# A minibinder against a bacterial sigma factor

Let's begin with a histidine, a residue whose ring can both pack and hydrogen-bond. This one sits beside a phenylalanine on a helix of our target, a bacterial RNA polymerase sigma factor, and facing it was a 90-residue minibinder. Every structure and binding change I'll describe came from a computational model, and none was measured.

The target: MNERYIEFSNDKLMELAKNNDLQAFKALVERNGKKAYLLALKLVGDPADAQDISQEAFIRVYNSRKRYDEKKPFFSWFYTILSNLAKNHLKKGKVRLRYRRRTRDEREAVGADFAVSPEYILESNRIKERVWKAIEKLPFEQKEIIVLRHFEDLSYEKIAESIGIPLGSVMSRLYYARKKLKEILGSESE

The starting binder: MSEKRERKFDELFKMLENKLEEIKKAREEGADLRILSKLANDLNVKLIGIIIVFDGEGKEVAESLKDLKRRIKALKDEVEEEMKRVKRRR

The two are predicted to dock like this:
Amino acid sequence: MNERYIEFSNDKLMELAKNNDLQAFKALVERNGKKAYLLALKLVGDPADAQDISQEAFIRVYNSRKRYDEKKPFFSWFYTILSNLAKNHLKKGKVRLRYRRRTRDEREAVGADFAVSPEYILESNRIKERVWKAIEKLPFEQKEIIVLRHFEDLSYEKIAESIGIPLGSVMSRLYYARKKLKEILGSESE
Amino acid sequence: MSEKRERKFDELFKMLENKLEEIKKAREEGADLRILSKLANDLNVKLIGIIIVFDGEGKEVAESLKDLKRRIKALKDEVEEEMKRVKRRR
């Protein structure tokens, strides 16, 4: 392994890739590939589609590398590319059945391999399913901000930069997204 | 918050705490790091649901949930860091 790249930030790797350092780009993809896949999966809900979207995102990063603004974080630029691919994919209407099956499979595999009480496993799995089902009912812009804030743990400022809206708009959109989720989860808990 | 809703919060919170401790114990016993990572991520999803459902229910509820999220995130980060160290070895 080339130790030179291990110590570099994603921003530095992208800066090098912008200047045609192919090995820096490969290191960037290797470091971030799984993270990008999981982020896409949260947005589109289907493993095969998430794989395609994350791979296409990196192809576009490479092909557009000269347009990377070194004064801005790599994540913000990458997220713009990834989110546009995810949004366009969802407009084609191919999403929720496969995500639900995959999420259930992951939950069941974990439960089957880990010694916990059957009642605990069943109740725990229902909550996860309900949370994801509720998130899938959100319009993309609300789903996106829930994912960035609660799953990716981005600050309000980093969210604003990543999706290109003012900070106050992040706060209000998050408020309404959480409110809608609360309504959905509350009605299903009855 | 109604009495029924308060009992539901207590049950869900206790369930998540118990699960967190089970994951920590499994880690001490040498469980597969990929399985532990999946368990911690699943626990985080459930916590997010509880945070949203019980939003606005008072400072003590909010602080309890914030503390549990911090504890789960710490476990996730520790497991991920350990996986990176294992991956770097020959």

Our histidine is the target's His150. At the start, the binder's second helix lay against it and against neighbours from Ser124 to Leu185, while the binder's Lys69 hydrogen-bonded to its backbone and paired with the target's Asp153. Each candidate was made from the best design so far, which I'll call the reference.

## D42N and I52F

Relative to the starting binder, D42N with I52F strengthened the predicted association. Both lay on the binder's second helix. Asp42 had formed a salt bridge with the target's Lys128, whereas Asn42 only grazed Glu129. Ile52 had rested on the target's Arg178, Leu181, Lys182 and Leu185; in a shifted pose, Phe52 let go of Lys182 and reached Ile146 and His150.

The larger ring plausibly filled this mostly nonpolar pocket better, though the mutations came together and must share the credit. This candidate became the reference.

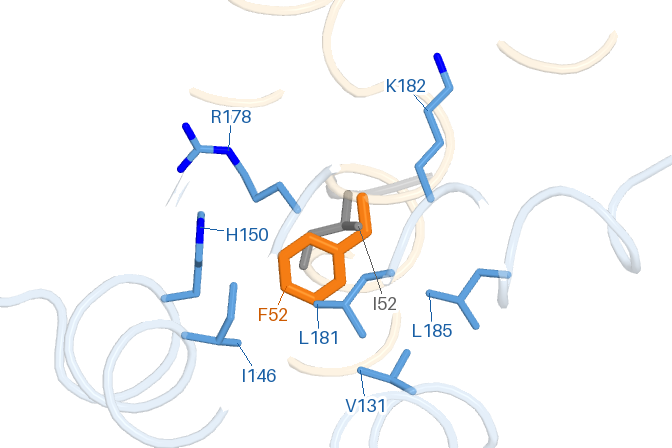
I52F beside the target's Ile146, His150, Leu181 and Leu185, with the old side chain gray, the new one orange and target residues blue. These views use one predicted model apiece and draw its polar contacts as dashes; some don't hold up in repeat predictions, and the text doesn't count them.

## V45T

I'd call V45T a heavy loser for predicted binding. The binder's Val45, on the second helix, had packed against the target's Val131. The pose moved, and Thr45 touched Lys128, Trp132 and Phe151 as well, so a wider reach did not help. Threonine trades one of valine's methyls for a hydroxyl, and I suspect that hydroxyl was costly to bury among greasy neighbours.

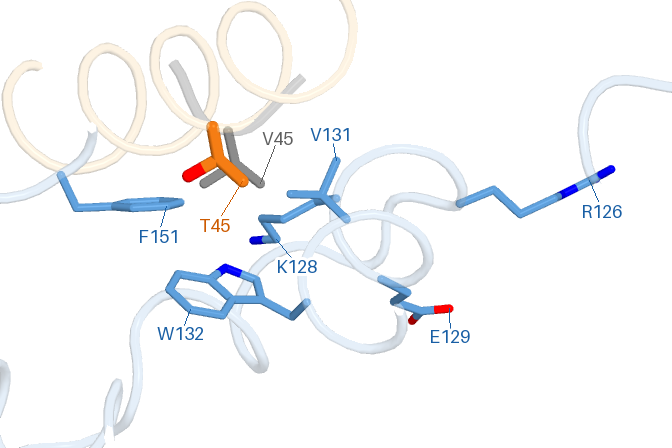
V45T among the target's Lys128, Val131, Trp132 and Phe151.

## D55Y and K69R

Introducing D55Y and K69R sharply lowered the predicted affinity. In the loop after the second helix, the binder's Asp55 had formed a salt bridge with the target's Arg178. Tyr55 lost that pairing and instead packed on Tyr175 and Arg178 in a shifted pose.

On the third helix, Arg69 kept the lysine's links to the target's His150 and Asp153 and added hydrogen bonds, but brought its positive charge near Arg149. Either the lost pairing or the new repulsion could have been responsible.

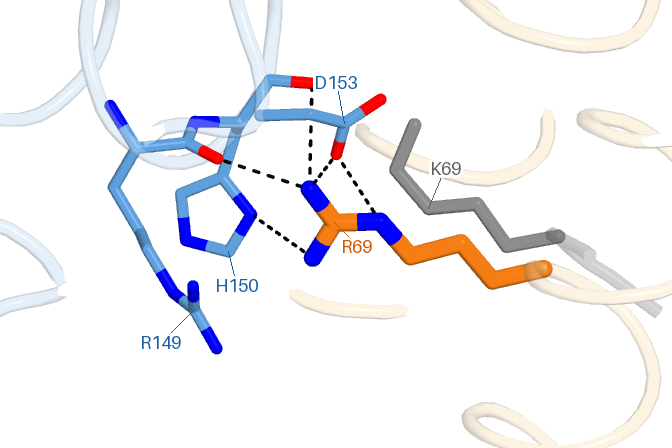
K69R with the target's Arg149, His150 and Asp153.

## I51Q

Edited by I51Q, the binder was expected to hold the target about as strongly as before. Its Ile51, on the second helix, only brushed the target's His150, and glutamine did the same. A side chain at the rim could apparently turn polar at little cost. The reference stayed as it was.

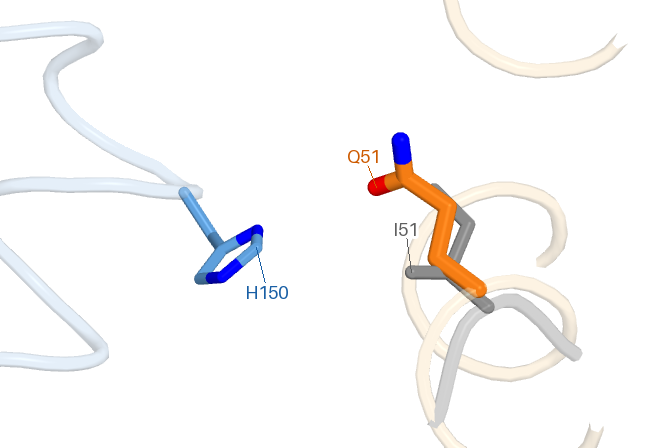
I51Q next to the target's His150.

## D55E and K69E

Relative to the reference, D55E with K69E greatly weakened the predicted association. The model could not place this binder with confidence, so I have no new contacts to describe. Glu55 kept the charge that had paired with the target's Arg178, on a longer arm. Glu69 reversed the charge that had paired with the target's Asp153. That reversal is the natural suspect, but it was not tested alone.

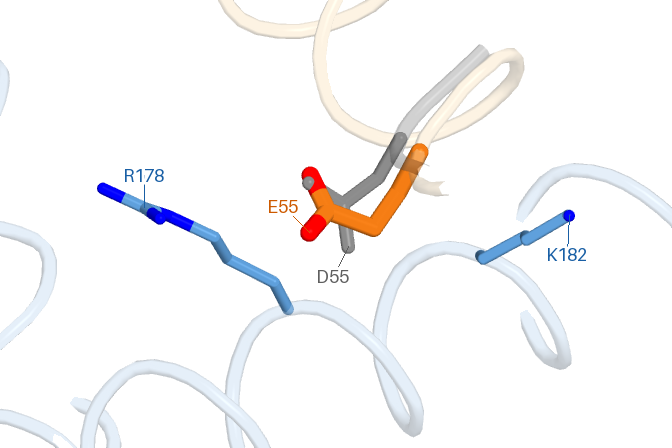
D55E with the target's Arg178 and Lys182.

## D55Q

I'd call D55Q a loser for computed binding, by a wide margin. The binder's Gln55 kept the backbone hydrogen bond to the target's Lys182, packed on Arg178 and Lys182, and bonded to the Arg178 backbone. What it lacked was aspartate's salt bridge. With the tyrosine and glutamate candidates in mind, I infer that this loop position suited a side chain both short and acidic, though only glutamine was tried alone.

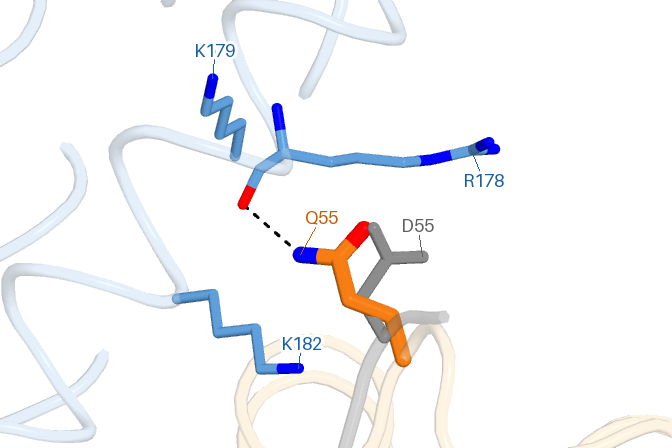
D55Q near the target's Arg178, Lys179 and Lys182.

## L12V and L39A

Introducing L12V and L39A raised the predicted affinity. These binder positions, on the first and second helices, made no lasting contact with the target before or after, so the contacts don't explain the gain. Smaller side chains may have changed how the binder's own helices settled, but that is a guess. Both mutations were carried into the new reference.

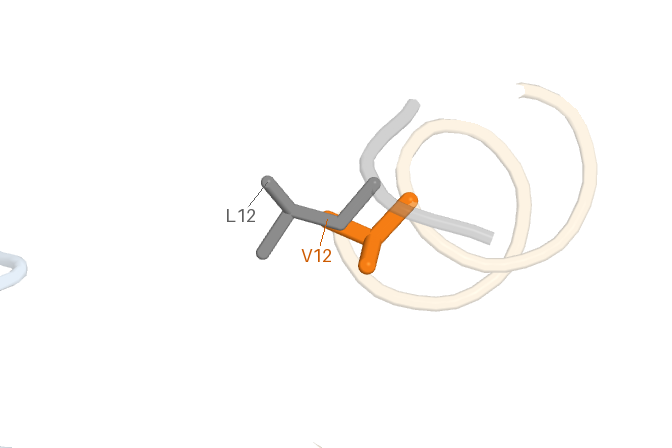
L12V, with no target residue close enough to be drawn.

## E21Q and I23T

With E21Q and I23T, the binder was predicted to bind less strongly. Both sat on its first helix, and neither the old nor the new side chains steadily touched the target. One mutation removed a charge and the other made a nonpolar residue polar, but nothing at the interface accounted for the loss.

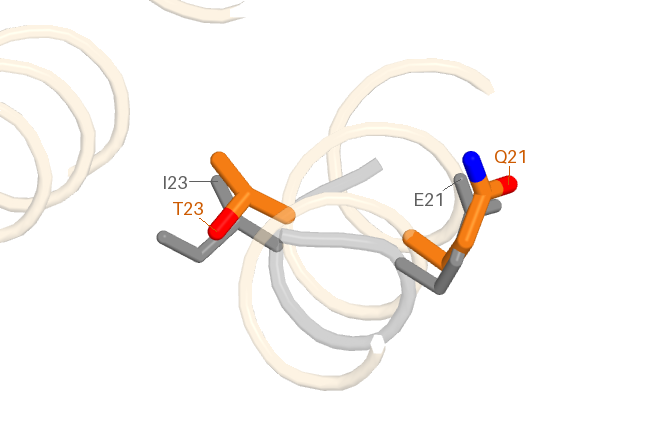
E21Q and I23T, with no target residue near enough to show.

## R5G and E57M

Relative to the reference, R5G with E57M left the modelled association much weaker. The binder's Arg5, on the first helix, had been close to the like charge of the target's Lys182, while Glu57, in the loop, had formed a salt bridge with that lysine. The pose shifted, and neither replacement kept steady contact. Losing the bridge may have outweighed any relief from repulsion, and glycine may also have loosened the helix.

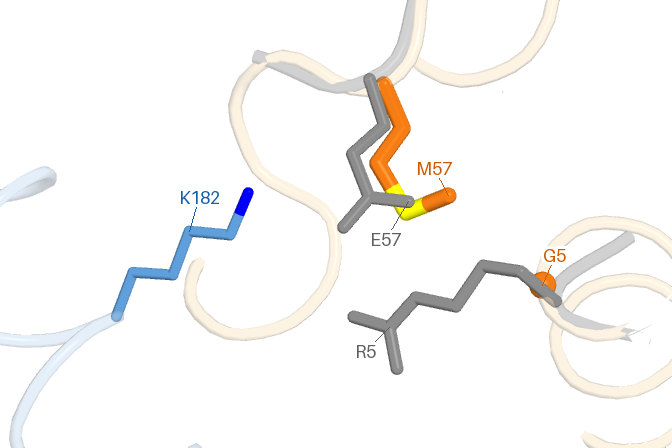
E57M and R5G with the target's Lys182, the old binder laid onto the new pose.

## K46V

I'd call K46V a winner for predicted binding. In the reference, the binder's Lys46, on the second helix, had no steady partner. Val46 packed on the target's Ser124 and Ile127, and a compact nonpolar group probably suited that surface better than a long, charged one.

The pose also shifted, bringing the binder's Lys19, Ala26 and Ala39 against the target's Tyr120, Ala115 and Val116, respectively. Some of the benefit may have come from there. This candidate became the reference.

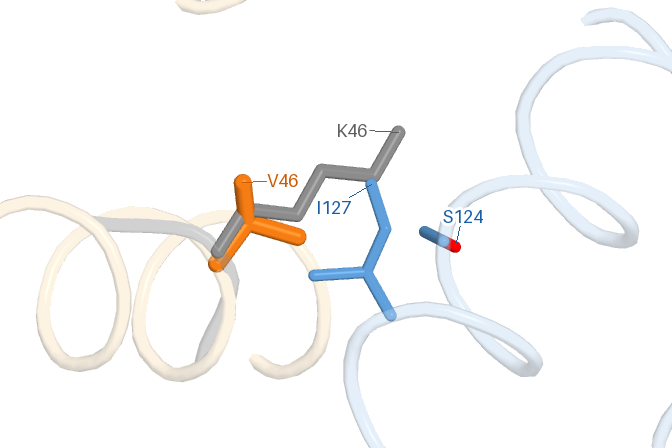
K46V with the target's Ser124 and Ile127, the old binder laid onto the new pose.

## R5K and F52Y

Introducing R5K and F52Y cut the predicted affinity severely. The binder's Lys5 lacked the arginine's close approach to the target's Lys182. Tyr52 hydrogen-bonded to the target's His150 but lost phenylalanine's packing on Ile146 and Leu185. The pose moved, and the contacts with the target's Ala115 and Val116 went too, although the first helix found others. The added hydroxyl may have unseated the ring, but this pair alone could not establish that.

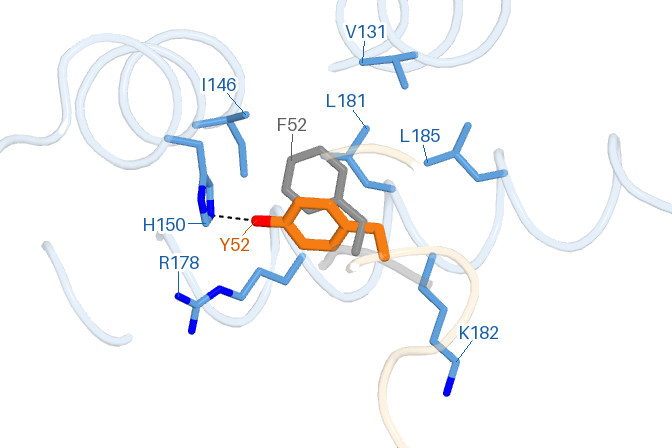
F52Y among the target's Ile146, His150, Arg178, Leu181 and Leu185.

## E22Q

Edited by E22Q, the binder was expected to bind much as the reference did. Its Glu22, on the first helix, had just skimmed the target's Ala115, and Gln22 made no steady contact. The binder's Ala39 also came away from the target's Val116, so neither touch seemed essential. The mutation was not kept.

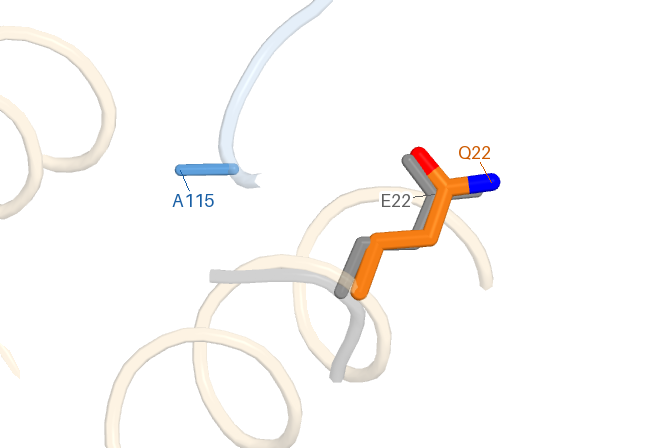
E22Q beside the target's Ala115.

## R5K

Relative to the reference, R5K alone hardly altered the predicted association. Like the arginine, the binder's Lys5 held a positive charge near the target's Lys182. The reference was unchanged, but we learned something: the earlier loss with R5K and F52Y most likely came from the tyrosine.

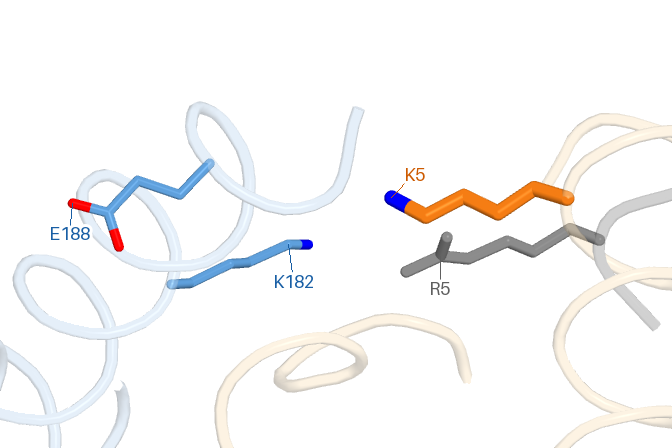
R5K with the target's Lys182 and Glu188.

## V45T and G56D

I'd call V45T with G56D a bad loser for modelled binding. The binder's Thr45 kept valine's packing on the target's Lys128 and Phe151 but lost Val131. In the loop, Gly56 had made no steady contact, while Asp56 gained a salt bridge to the target's Lys182. The pose shifted off the target's Ala115 and Val116.

Threonine had already fared poorly alone, so it may explain this result too. The aspartate's own effect remained unknown.

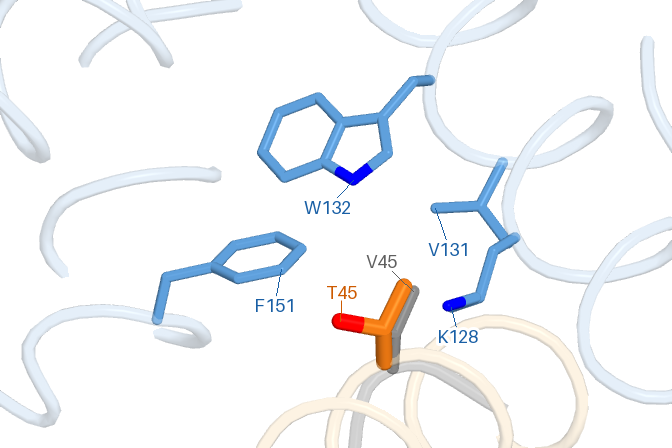
V45T with the target's Lys128, Val131, Trp132 and Phe151.

## F52L

Introducing F52L lowered the computed affinity steeply. The binder's Leu52 still packed on the target's Arg178, Leu181 and Leu185, but no longer reached Ile146 or His150, and the pose shifted. Its contacts resembled those of the original isoleucine. Being nonpolar was apparently not enough, and I infer that spanning the pocket took a broad ring.

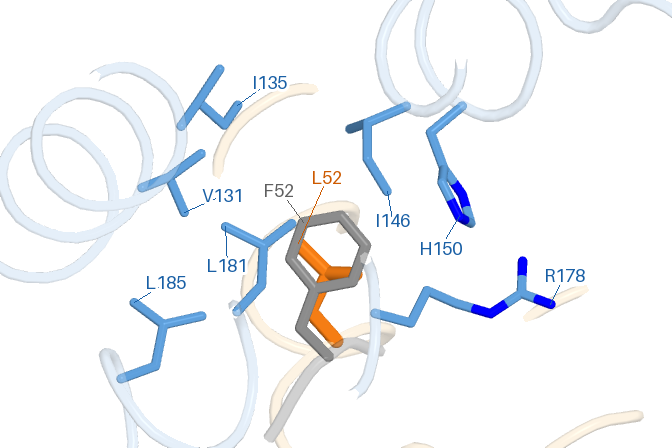
F52L among the target's Ile146, His150, Arg178, Leu181 and Leu185.

## F52H

With F52H, the binder was predicted to bind far less strongly. Its His52 kept the packing on the target's Ile146, His150, Arg178 and Leu181 and added a hydrogen bond to His150, but lost Leu185. Elsewhere, the binder's Val45 came off the target's Phe151. As with tyrosine, a hydrogen bond seemed poor payment for putting a polar group in this pocket and giving up nonpolar packing.

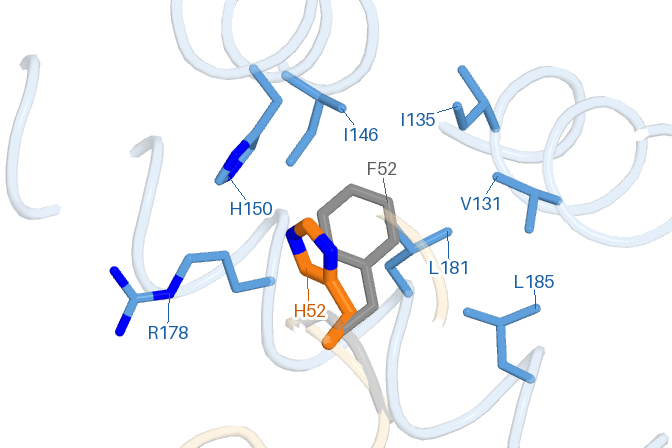
F52H among the target's Ile146, His150, Arg178, Leu181 and Leu185.

## What this target wants from a binder

The best design was the K46V candidate, carrying L12V, L39A, D42N, K46V and I52F. It was predicted to bind far better than the starting binder, with a confidently modelled interface.

Its sequence: MSEKRERKFDEVFKMLENKLEEIKKAREEGADLRILSKAANNLNVVLIGIIFVFDGEGKEVAESLKDLKRRIKALKDEVEEEMKRVKRRR

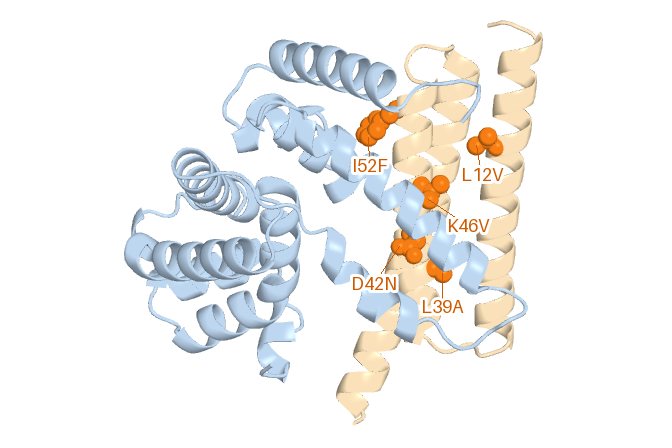
The final complex, with the target pale blue, the binder pale orange and side chains that differ from the start as orange spheres.

The predictions favored a nonpolar face on the binder's second helix. At its heart was phenylalanine at 52, spanning the target's Ile146, His150, Arg178, Leu181 and Leu185. Compact valines suited position 45, against the target's Val131 and Phe151, and position 46, against Ser124 and Ile127. The binder's Ile48 and Val53 completed that face, though they were never varied, and its Asn42 hydrogen-bonded to the target's Ser124 and Lys128.

Around this core, the predictions favored complementary charges: the binder's short Asp55 by the target's Arg178, Glu57 by Lys182, and Lys69 by Asp153. The evidence was firmest for Asp55, since the other two changed only in paired mutations.

They argued against a hydroxyl at binder position 45, a smaller or more polar side chain at 52, and disturbing those charges, while conservative swaps at 5 and 22 and a glutamine at 51 made little difference. In these models, an extra hydrogen bond did not make up for a poorer nonpolar fit.